# A nanobody against Vibrio phosphoserine phosphatase 1

A tyrosine on one helix of Vibrio phosphoserine phosphatase 1 is the landmark of this binding site, where two loops of a 121-residue nanobody meet. All structures and binding outcomes here are computer predictions, not measurements.

Target sequence: MKAERFTIIAIRHGETEWNRIGKAQNQLDSPLTMKGKRQMHNVGRYLATQKSLTLNTIYTSQLGRAISSAKTIARYLKVPVISQMELSEFDSEQQRRTMAIQWIQRVSRHHNNENPILLLGHGDWIKTLASLGTPKQIIETPNNGEILRIDIEV

Starting nanobody: EVQLVESGGGLVQAGGSLRLSCAASGRTDGTFGMGWFRQAPGKERTFVARINLYDGSTYYADSVKGRFTISRDNAKNTVYLQMNSLKPEDTAIYYCAAGGGGYSESGYDYWGQGTQVTVSS

The predicted pose of the binder on its target:
Amino acid sequence: MKAERFTIIAIRHGETEWNRIGKAQNQLDSPLTMKGKRQMHNVGRYLATQKSLTLNTIYTSQLGRAISSAKTIARYLKVPVISQMELSEFDSEQQRRTMAIQWIQRVSRHHNNENPILLLGHGDWIKTLASLGTPKQIIETPNNGEILRIDIEV
Amino acid sequence: EVQLVESGGGLVQAGGSLRLSCAASGRTDGTFGMGWFRQAPGKERTFVARINLYDGSTYYADSVKGRFTISRDNAKNTVYLQMNSLKPEDTAIYYCAAGGGGYSESGYDYWGQGTQVTVSS
Repeated sequence: MKAERFTIIAIRHGETEWNRIGKAQNQLDSPLTMKGKRQMHNVGRYLATQKSLTLNTIYTSQLGRAISSAKTIARYLKVPVISQMELSEFDSEQQRRTMAIQWIQRVSRHHNNENPILLLGHGDWIKTLASLGTPKQIIETPNNGEILRIDIEV
Repeated sequence: EVQLVESGGGLVQAGGSLRLSCAASGRTDGTFGMGWFRQAPGKERTFVARINLYDGSTYYADSVKGRFTISRDNAKNTVYLQMNSLKPEDTAIYYCAAGGGGYSESGYDYWGQGTQVTVSS
């Protein structure tokens, strides 16, 4: 059986008030700052100009900062936002790995491997996802509004 | 497909400055970052600096912070690396790269052929 490869374009949600002051949010939430909102508008505008990318859906977590960020980008791309529990912010690396593997398996069953998957999520979750990539990427937690491309082989 | 051509390398004395240029041509669609890596003799290629194409944010390796500045001229599709206060340890072949971004070579799909920078003491 031939190995399948697909690309995830991962975006960390925009800066929030608690990010700005260095306070952990976990399952709590705070609103996007003006900078955070601008970050999401910049991402949305940029992605809309990328004609080689066919982006059909934004997958995000159920946390407000992620949903708000995803909705901003969705306005530029004119695509639905789907929140999924696997993408939530988890405290342990092992939980994040388990959820990321489950999420990859679920979305890959219905994905055309020629089109990238667009994910708007949380910093540590994306760092974990990058470590599952092919090739593996060992990174620091991405900054708010940062885009990372991760190729996955299943 | 993106093609990258570096220029501006050369020989300079410690404490001096150089400005590297990387001209990008072809289809840049689907790239999120451009940056610089360097490879010293006998060493692995390492990250120097990047600029994110979607918002202009810049990132630097600790060894060059405060001395190097990356910038972009969107009109000319060119990225620059201003290197000040150069040290002999900065001697390397400098490569321009473009792709998905990040600090790892694996995040970049397109590479230039490199330009030599030599810093004499």

Numbering is sequential along each chain and follows no antibody scheme. The landmark is target Y46, which lies against binder F32 from the CDR1 loop and binder L53 and Y54 from CDR2. Salt bridges join binder R50 to target E146, and binder D109, in CDR3, to target R149.

Every mutation is in the binder. Each variant is built on the best design so far and compared with it, and its mutations carry forward only if it ranks higher.

## The loops around the helix

If we swap in F32I and G100M, does the binder hold onto the target any differently?

Prediction: Yes, it loses much of its hold. Binder F32 originally rests against target I9, Y46, L47 and I147, while binder G100 grazes target I147, L148 and R149. The variant cannot be placed reliably. Losing the aromatic ring or crowding the strand with methionine could each be responsible.

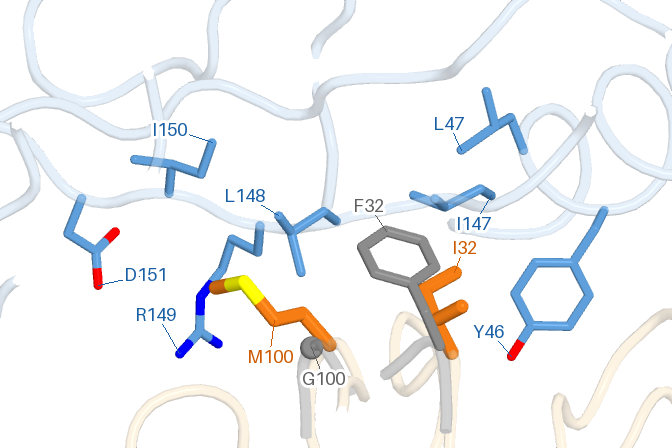
F32I and G100M overlaid on the earlier pose near target Y46, L47, I147 and R149, with old side chains gray, new ones orange and target residues blue. Dashes in these pictures mark polar contacts in a single prediction; the text follows the consensus of the predictions, so the two can differ.

Is binding impaired by D29L with L53V?

Prediction: Yes, severely. Binder D29 lies along the target's Q50–S52 loop, hydrogen bonding to the backbone of K51 and S52 and to the S52 side chain. Leucine's side chain cannot make those bonds, and valine at binder 53 has less reach toward target Y46. With no dependable model of this complex, both explanations remain inferences.

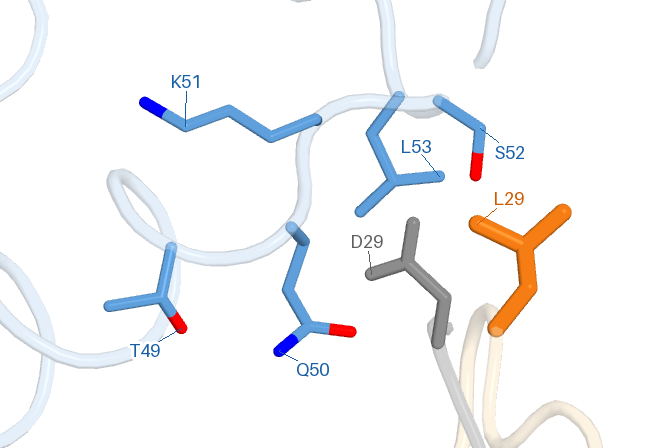
D29L beside target residues T49 to L53.

How should the T31I and S106N variant rank against the best design so far?

Prediction: Above it, so both mutations carry forward. Binder 31 keeps its backbone hydrogen bond to target Y46. Where binder S106 only brushed target P135–Q137, N106 sits against P135 and hydrogen bonds to the K136 backbone. Binder S104 also meets target Q137, though binder Y59 loses its hydrogen bond to target N143. Asparagine's longer polar side chain plausibly helps, but neither mutation is tested alone.

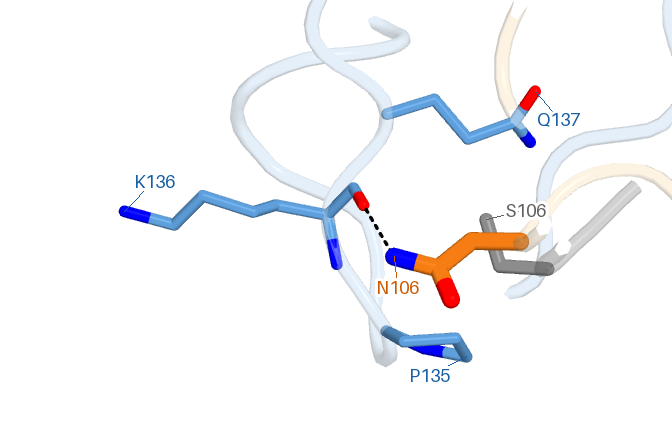
S106N with target P135, K136 and Q137.

## Charged and polar contacts

Does R50D with D55L raise, lower or preserve binding?

Prediction: It lowers binding sharply. Binder R50 had paired with target E146, and binder D55 had rested on target N42. No trustworthy pose emerges for the variant. Aspartate at 50 would face a like charge, a likely penalty, though the leucine may also contribute.

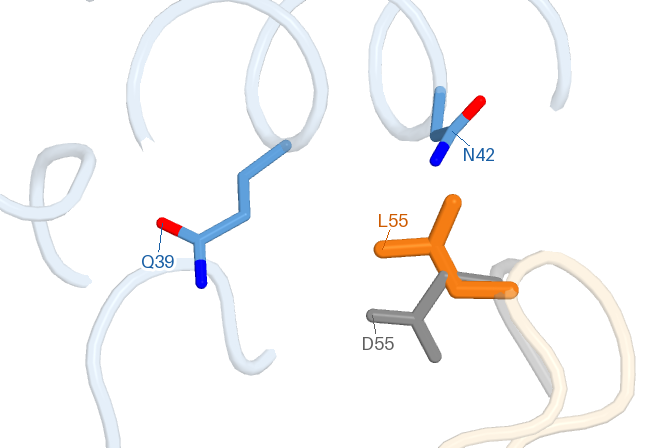
D55L overlaid on the earlier pose beside target Q39 and N42.

With G100D in place, does the binder grip the target differently?

Prediction: Yes, far more weakly. Glycine only skimmed the target strand, whereas aspartate presses against target R149. Binder Y59 regains its bond to target N143, and binder S104 leaves target Q137. An acid beside arginine looks attractive, so the contacts explain little. Perhaps this position needs glycine's small size or backbone freedom, which would also fit the G100M variant.

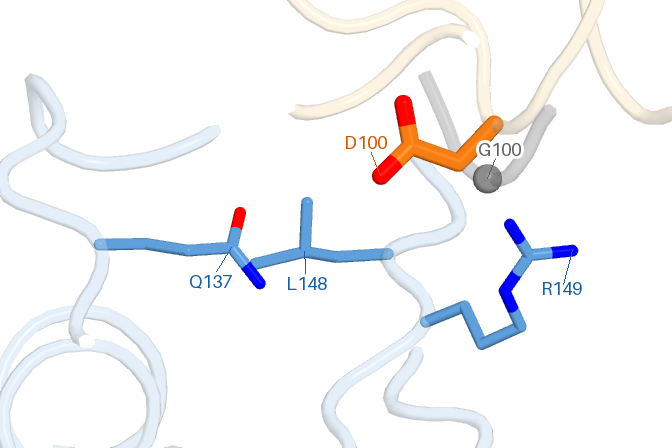
G100D with target Q137, L148 and R149.

Do D29V and N106R impair binding?

Prediction: Yes, greatly. Binder V29 touches target S52 and L53 but makes none of aspartate's hydrogen bonds. Binder R106 stays against target P135 without bonding to the K136 backbone. Binder D55 and S104 also lose their contacts, although the Y59 bond returns. Both mutations remove bonds to the target's backbone, so either could be costly.

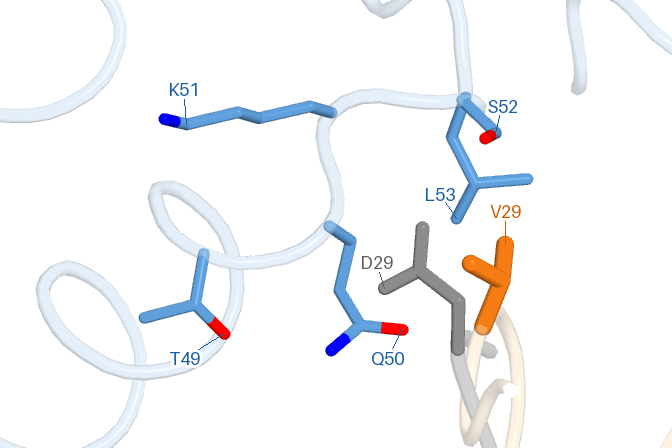
D29V beside target residues T49 to L53.

## CDR2 and the target strand

Where does N52Q rank against the best design so far?

Prediction: Below it. In that design binder N52 hydrogen bonds to target E146, while the longer glutamine bonds to the target I147 backbone instead. Binder Y54 gives up its own bond to that backbone and its contact with E146, shifting to target G145 and N42, and binder D55 leaves N42. Glutamine seems to gain its bond at its neighbours' expense.

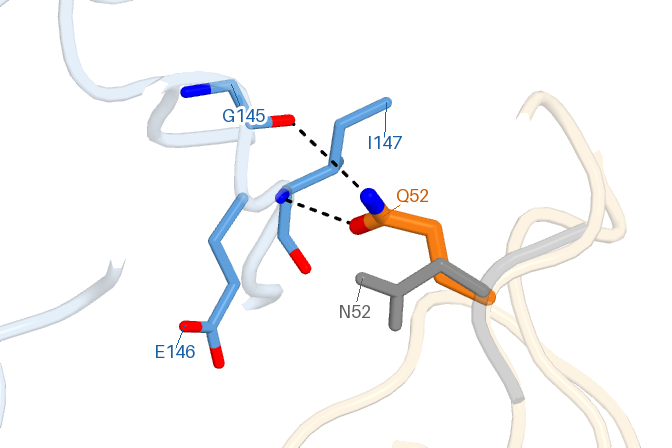
N52Q with target G145, E146 and I147.

Is binding raised, lowered or preserved by N52K with Y54S?

Prediction: Lowered, by a wide margin. Binder K52 touches target E146 but loses the hydrogen bond. Binder S54 keeps contact only with target Y46, where tyrosine also covered E146 and I147 and bonded to the I147 backbone. A new contact between binder Y103 and target E140 does not compensate. Serine is probably too small to span helix and strand, though lysine's share is unknown.

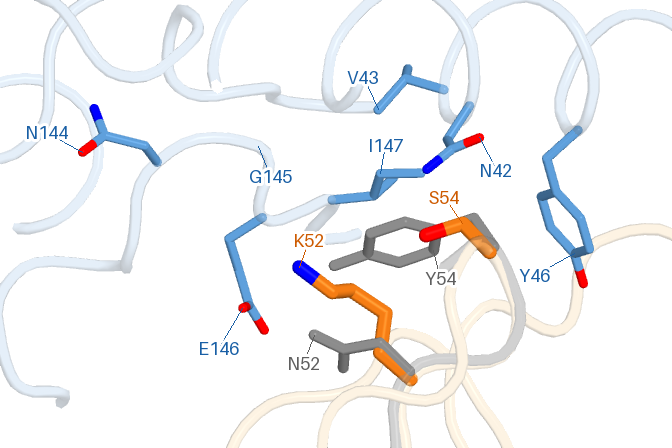
Y54S and N52K near target Y46, E146 and I147.

If we swap in D55A alone, does the binder's hold change?

Prediction: Yes, it weakens drastically. Binder D55 simply leans on target N42, yet with alanine the complex has no reliable arrangement. That modest contact does not explain so large an effect. Aspartate may help shape the CDR2 turn, which would also fit the variant containing D55L.

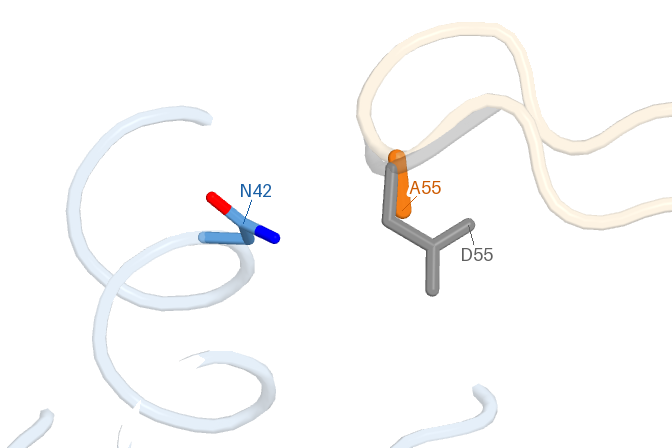
D55A overlaid on the earlier pose beside target N42.

## Loop positions flanking target Y46

Is binding impaired by G30P with F32L?

Prediction: Yes, heavily. Binder G30 normally makes a backbone hydrogen bond to target Q50, and binder F32 covers the hydrophobic patch beside target Y46. The variant's position on the target is uncertain. Proline restricts the backbone and lacks an amide hydrogen, while leucine offers less surface than phenylalanine, so either could disrupt CDR1.

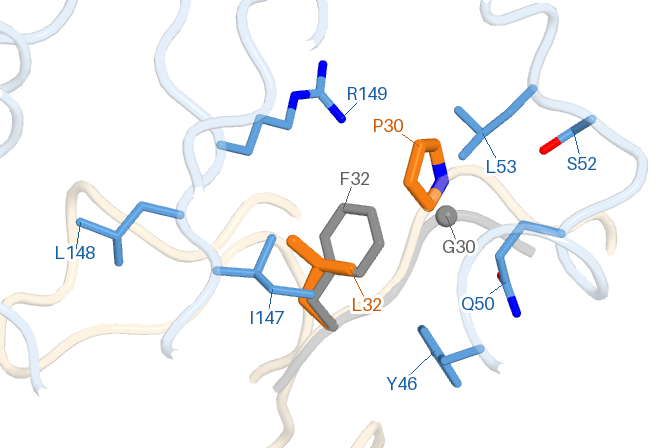
F32L and G30P near target Y46, Q50 and I147.

How does L53P with G56D rank against the best design so far?

Prediction: Higher, and both mutations are kept. Binder P53 lies against target Y46 as leucine did, and binder 56 has no persistent target contact before or after. The gains appear elsewhere: binder Y59 hydrogen bonds to target N143, and the backbones of binder G100 and target R149 bond to each other. A change in CDR2 shape or stiffness may seat the nanobody better, but the credit cannot be divided.

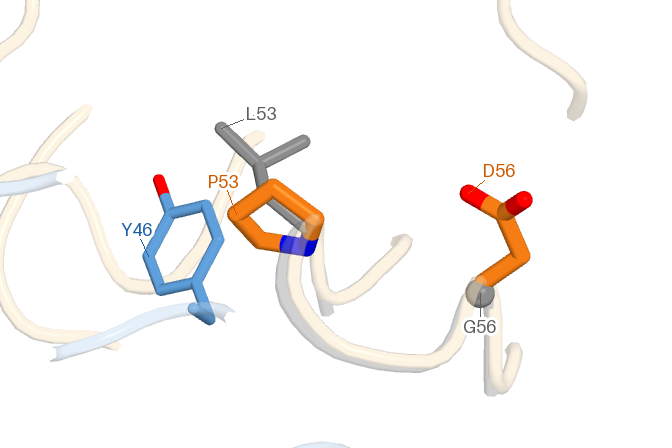
L53P and G56D with target Y46.

## The strand and its neighbouring loops

Does R50Q raise, lower or preserve binding?

Prediction: It lowers binding. The salt bridge from binder R50 to target E146 dwindles to a glancing contact, and binder Y59 loses its bond to target N143. Glutamine is polar but neutral, so this single mutation suggests that the positive charge matters, in keeping with the R50D variant.

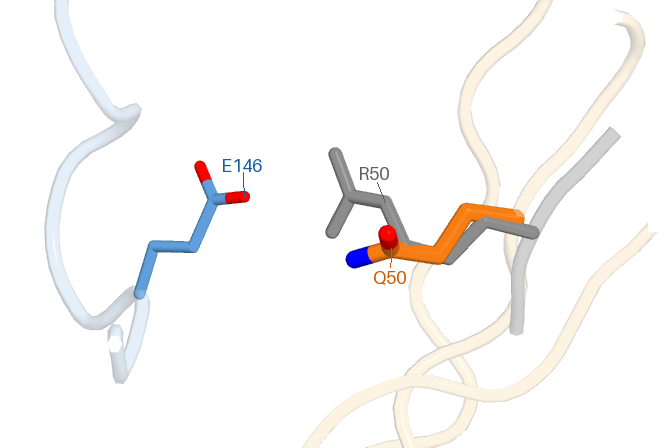
R50Q with target E146.

If we introduce G30Y and G107R, does the binder hold on any differently?

Prediction: Yes, it holds less well. Binder Y30 trades glycine's backbone bond to target Q50 for contacts with target T7, I9, L53, P116 and R149. Binder 107, previously only just in contact, now lies against target Q137 and L148 and hydrogen bonds to Q137 and the R149 backbone. However, binder D29 loses target Q50 and its bond to K51, and binder N106 loses its bond to target K136. The added bulk appears to unsettle contacts worth more than those it creates.

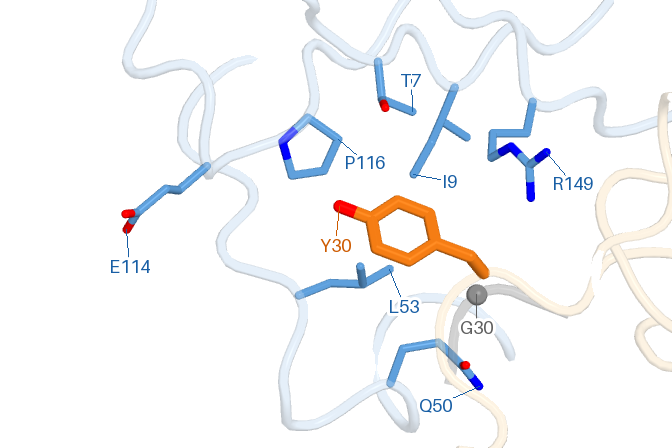
G30Y among target T7, I9, Q50, L53, P116 and R149.

Do I31F and D109N impair binding?

Prediction: Yes, they do. Binder F31 retains the backbone bond to target Y46, and binder F32 gains contact with target L53. Binder N109, however, scarcely reaches target R149, where aspartate formed a salt bridge, and the binder's Y59 bond disappears. The lost charge pair is the likelier cause, although it is not isolated.

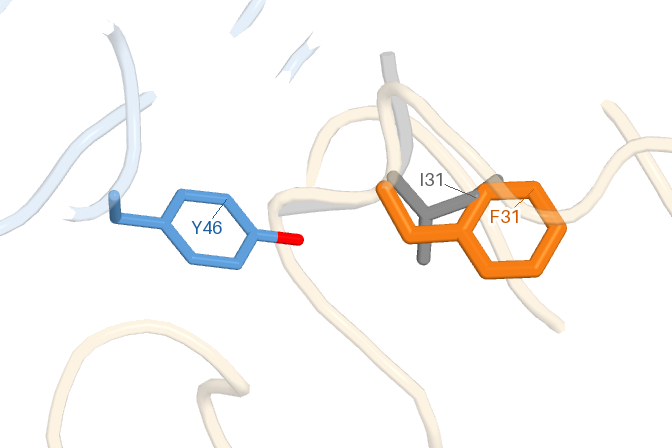
I31F with target Y46.

## Between helix and strand

How should Y54R be ranked against the best design so far?

Prediction: Far below it. Binder Y54 spans target Y46, E146 and I147 and bonds to the I147 backbone. Arginine instead contacts target V43 and Y46 and bonds to the G145 backbone, forming no salt bridge with E146. Binder P53 and D55 lose their helix contacts too. Together with the Y54S variant, this suggests that the space suits a flat ring with a polar tip.

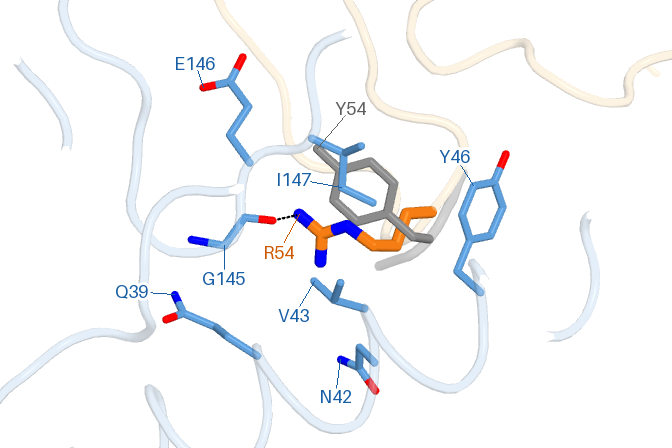
Y54R among target V43, Y46, G145, E146 and I147.

Now that the binder carries P53 and D56, does N52Q raise, lower or preserve binding?

Prediction: It roughly preserves binding, so N52 stays. Here both asparagine and glutamine merely brush target E146. Binder Y54 adds a contact with target V43, while binder Y59 loses its bond to target N143. The earlier penalty may be absent because N52 now has no bond to lose and Y54 keeps its hold on the strand. A mutation's effect can depend on its neighbours.

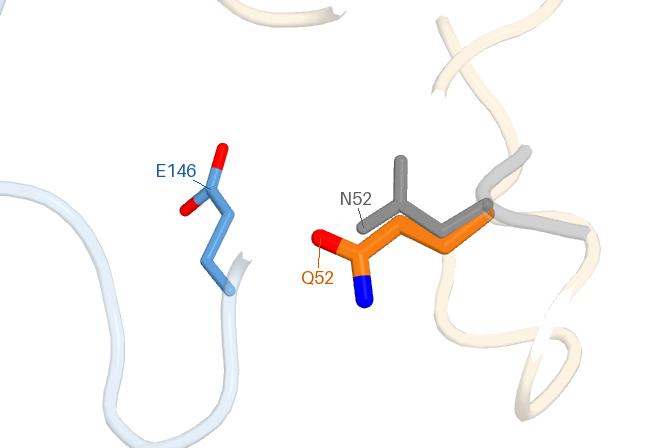
N52Q with target E146.

## The rim of the interface

With G30I and D55A swapped in, does the binder's grip change?

Prediction: Yes, it loosens greatly. Binder I30 lacks glycine's backbone bond to target Q50 and only grazes target Q50, S52 and R149. Binder A55 loses target N42, and binder D29 no longer nestles against target S52, though binder Y103 meets target E140. D55A was very damaging alone in an earlier design, so isoleucine cannot be assigned the loss.

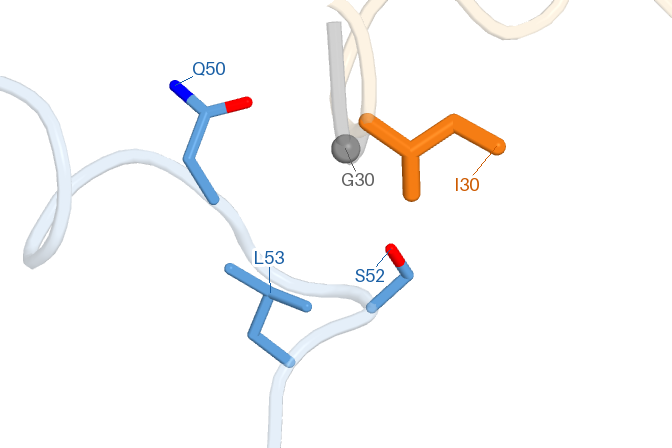
G30I near target Q50, S52 and L53.

Is binding impaired by Y103S?

Prediction: Not at all; it is enhanced, and the mutation is kept. Binder Y103 has no lasting target contact in the best design so far, whereas serine hydrogen bonds to target E140. The short side chain probably places its hydroxyl where the carboxylate can accept a bond. The gain comes despite the loss of binder Y59's bond to target N143.

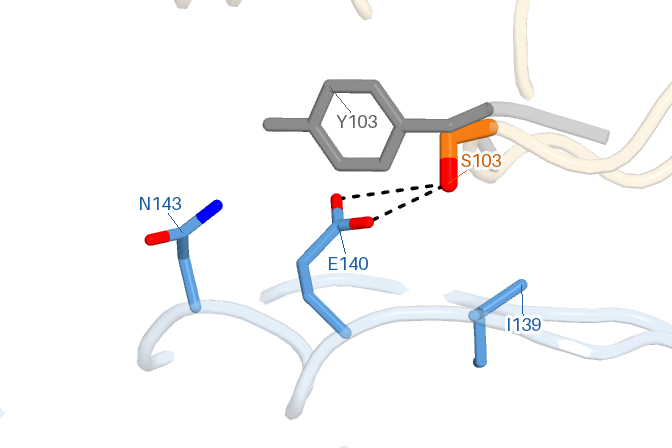
Y103S with target I139, E140 and N143.

## What the target wants from a binder

The best design overall carries T31I, L53P, G56D, Y103S and S106N. It is predicted to bind far better than the starting nanobody, with a confidently modelled interface.

Final sequence: EVQLVESGGGLVQAGGSLRLSCAASGRTDGIFGMGWFRQAPGKERTFVARINPYDDSTYYADSVKGRFTISRDNAKNTVYLQMNSLKPEDTAIYYCAAGGGGSSENGYDYWGQGTQVTVSS

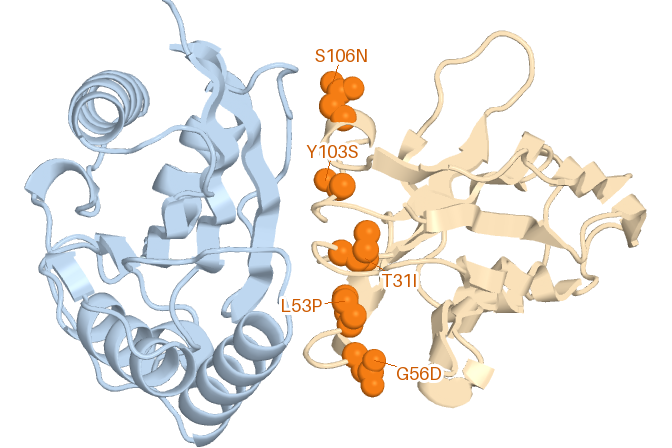
The whole final complex, with the target pale blue, the binder pale orange and side chains that differ from the start as orange spheres.

The predictions favor an aromatic centre: binder F32 on the hydrophobic patch of target I9, Y46, L47 and I147, and binder Y54 bridging helix and strand. Around it they favor complementary charges, with binder R50 facing target E146 and binder D109 facing target R149. Single mutations support Y54 and R50, while the evidence for F32 and D109 comes from pairs.

At the rim, the predictions favor compact polar side chains: binder D29 for the target K51–S52 backbone, D55 beside target N42, S103 for target E140, and N106 for the target K136 backbone. They also favor binder P53 with D56, and glycine at binder 30 and 100, although position 30 is never changed alone.

Changes to avoid, on these predictions, are replacing the central rings, neutralizing the salt bridges, making binder 29 or 55 hydrophobic, and adding bulk at those glycines. Extra contact alone is a poor guide, since the binder's Y59 hydrogen bond comes and goes in both better and worse variants. Predicted binding improves where new hydrogen bonds are added with the central contacts left intact.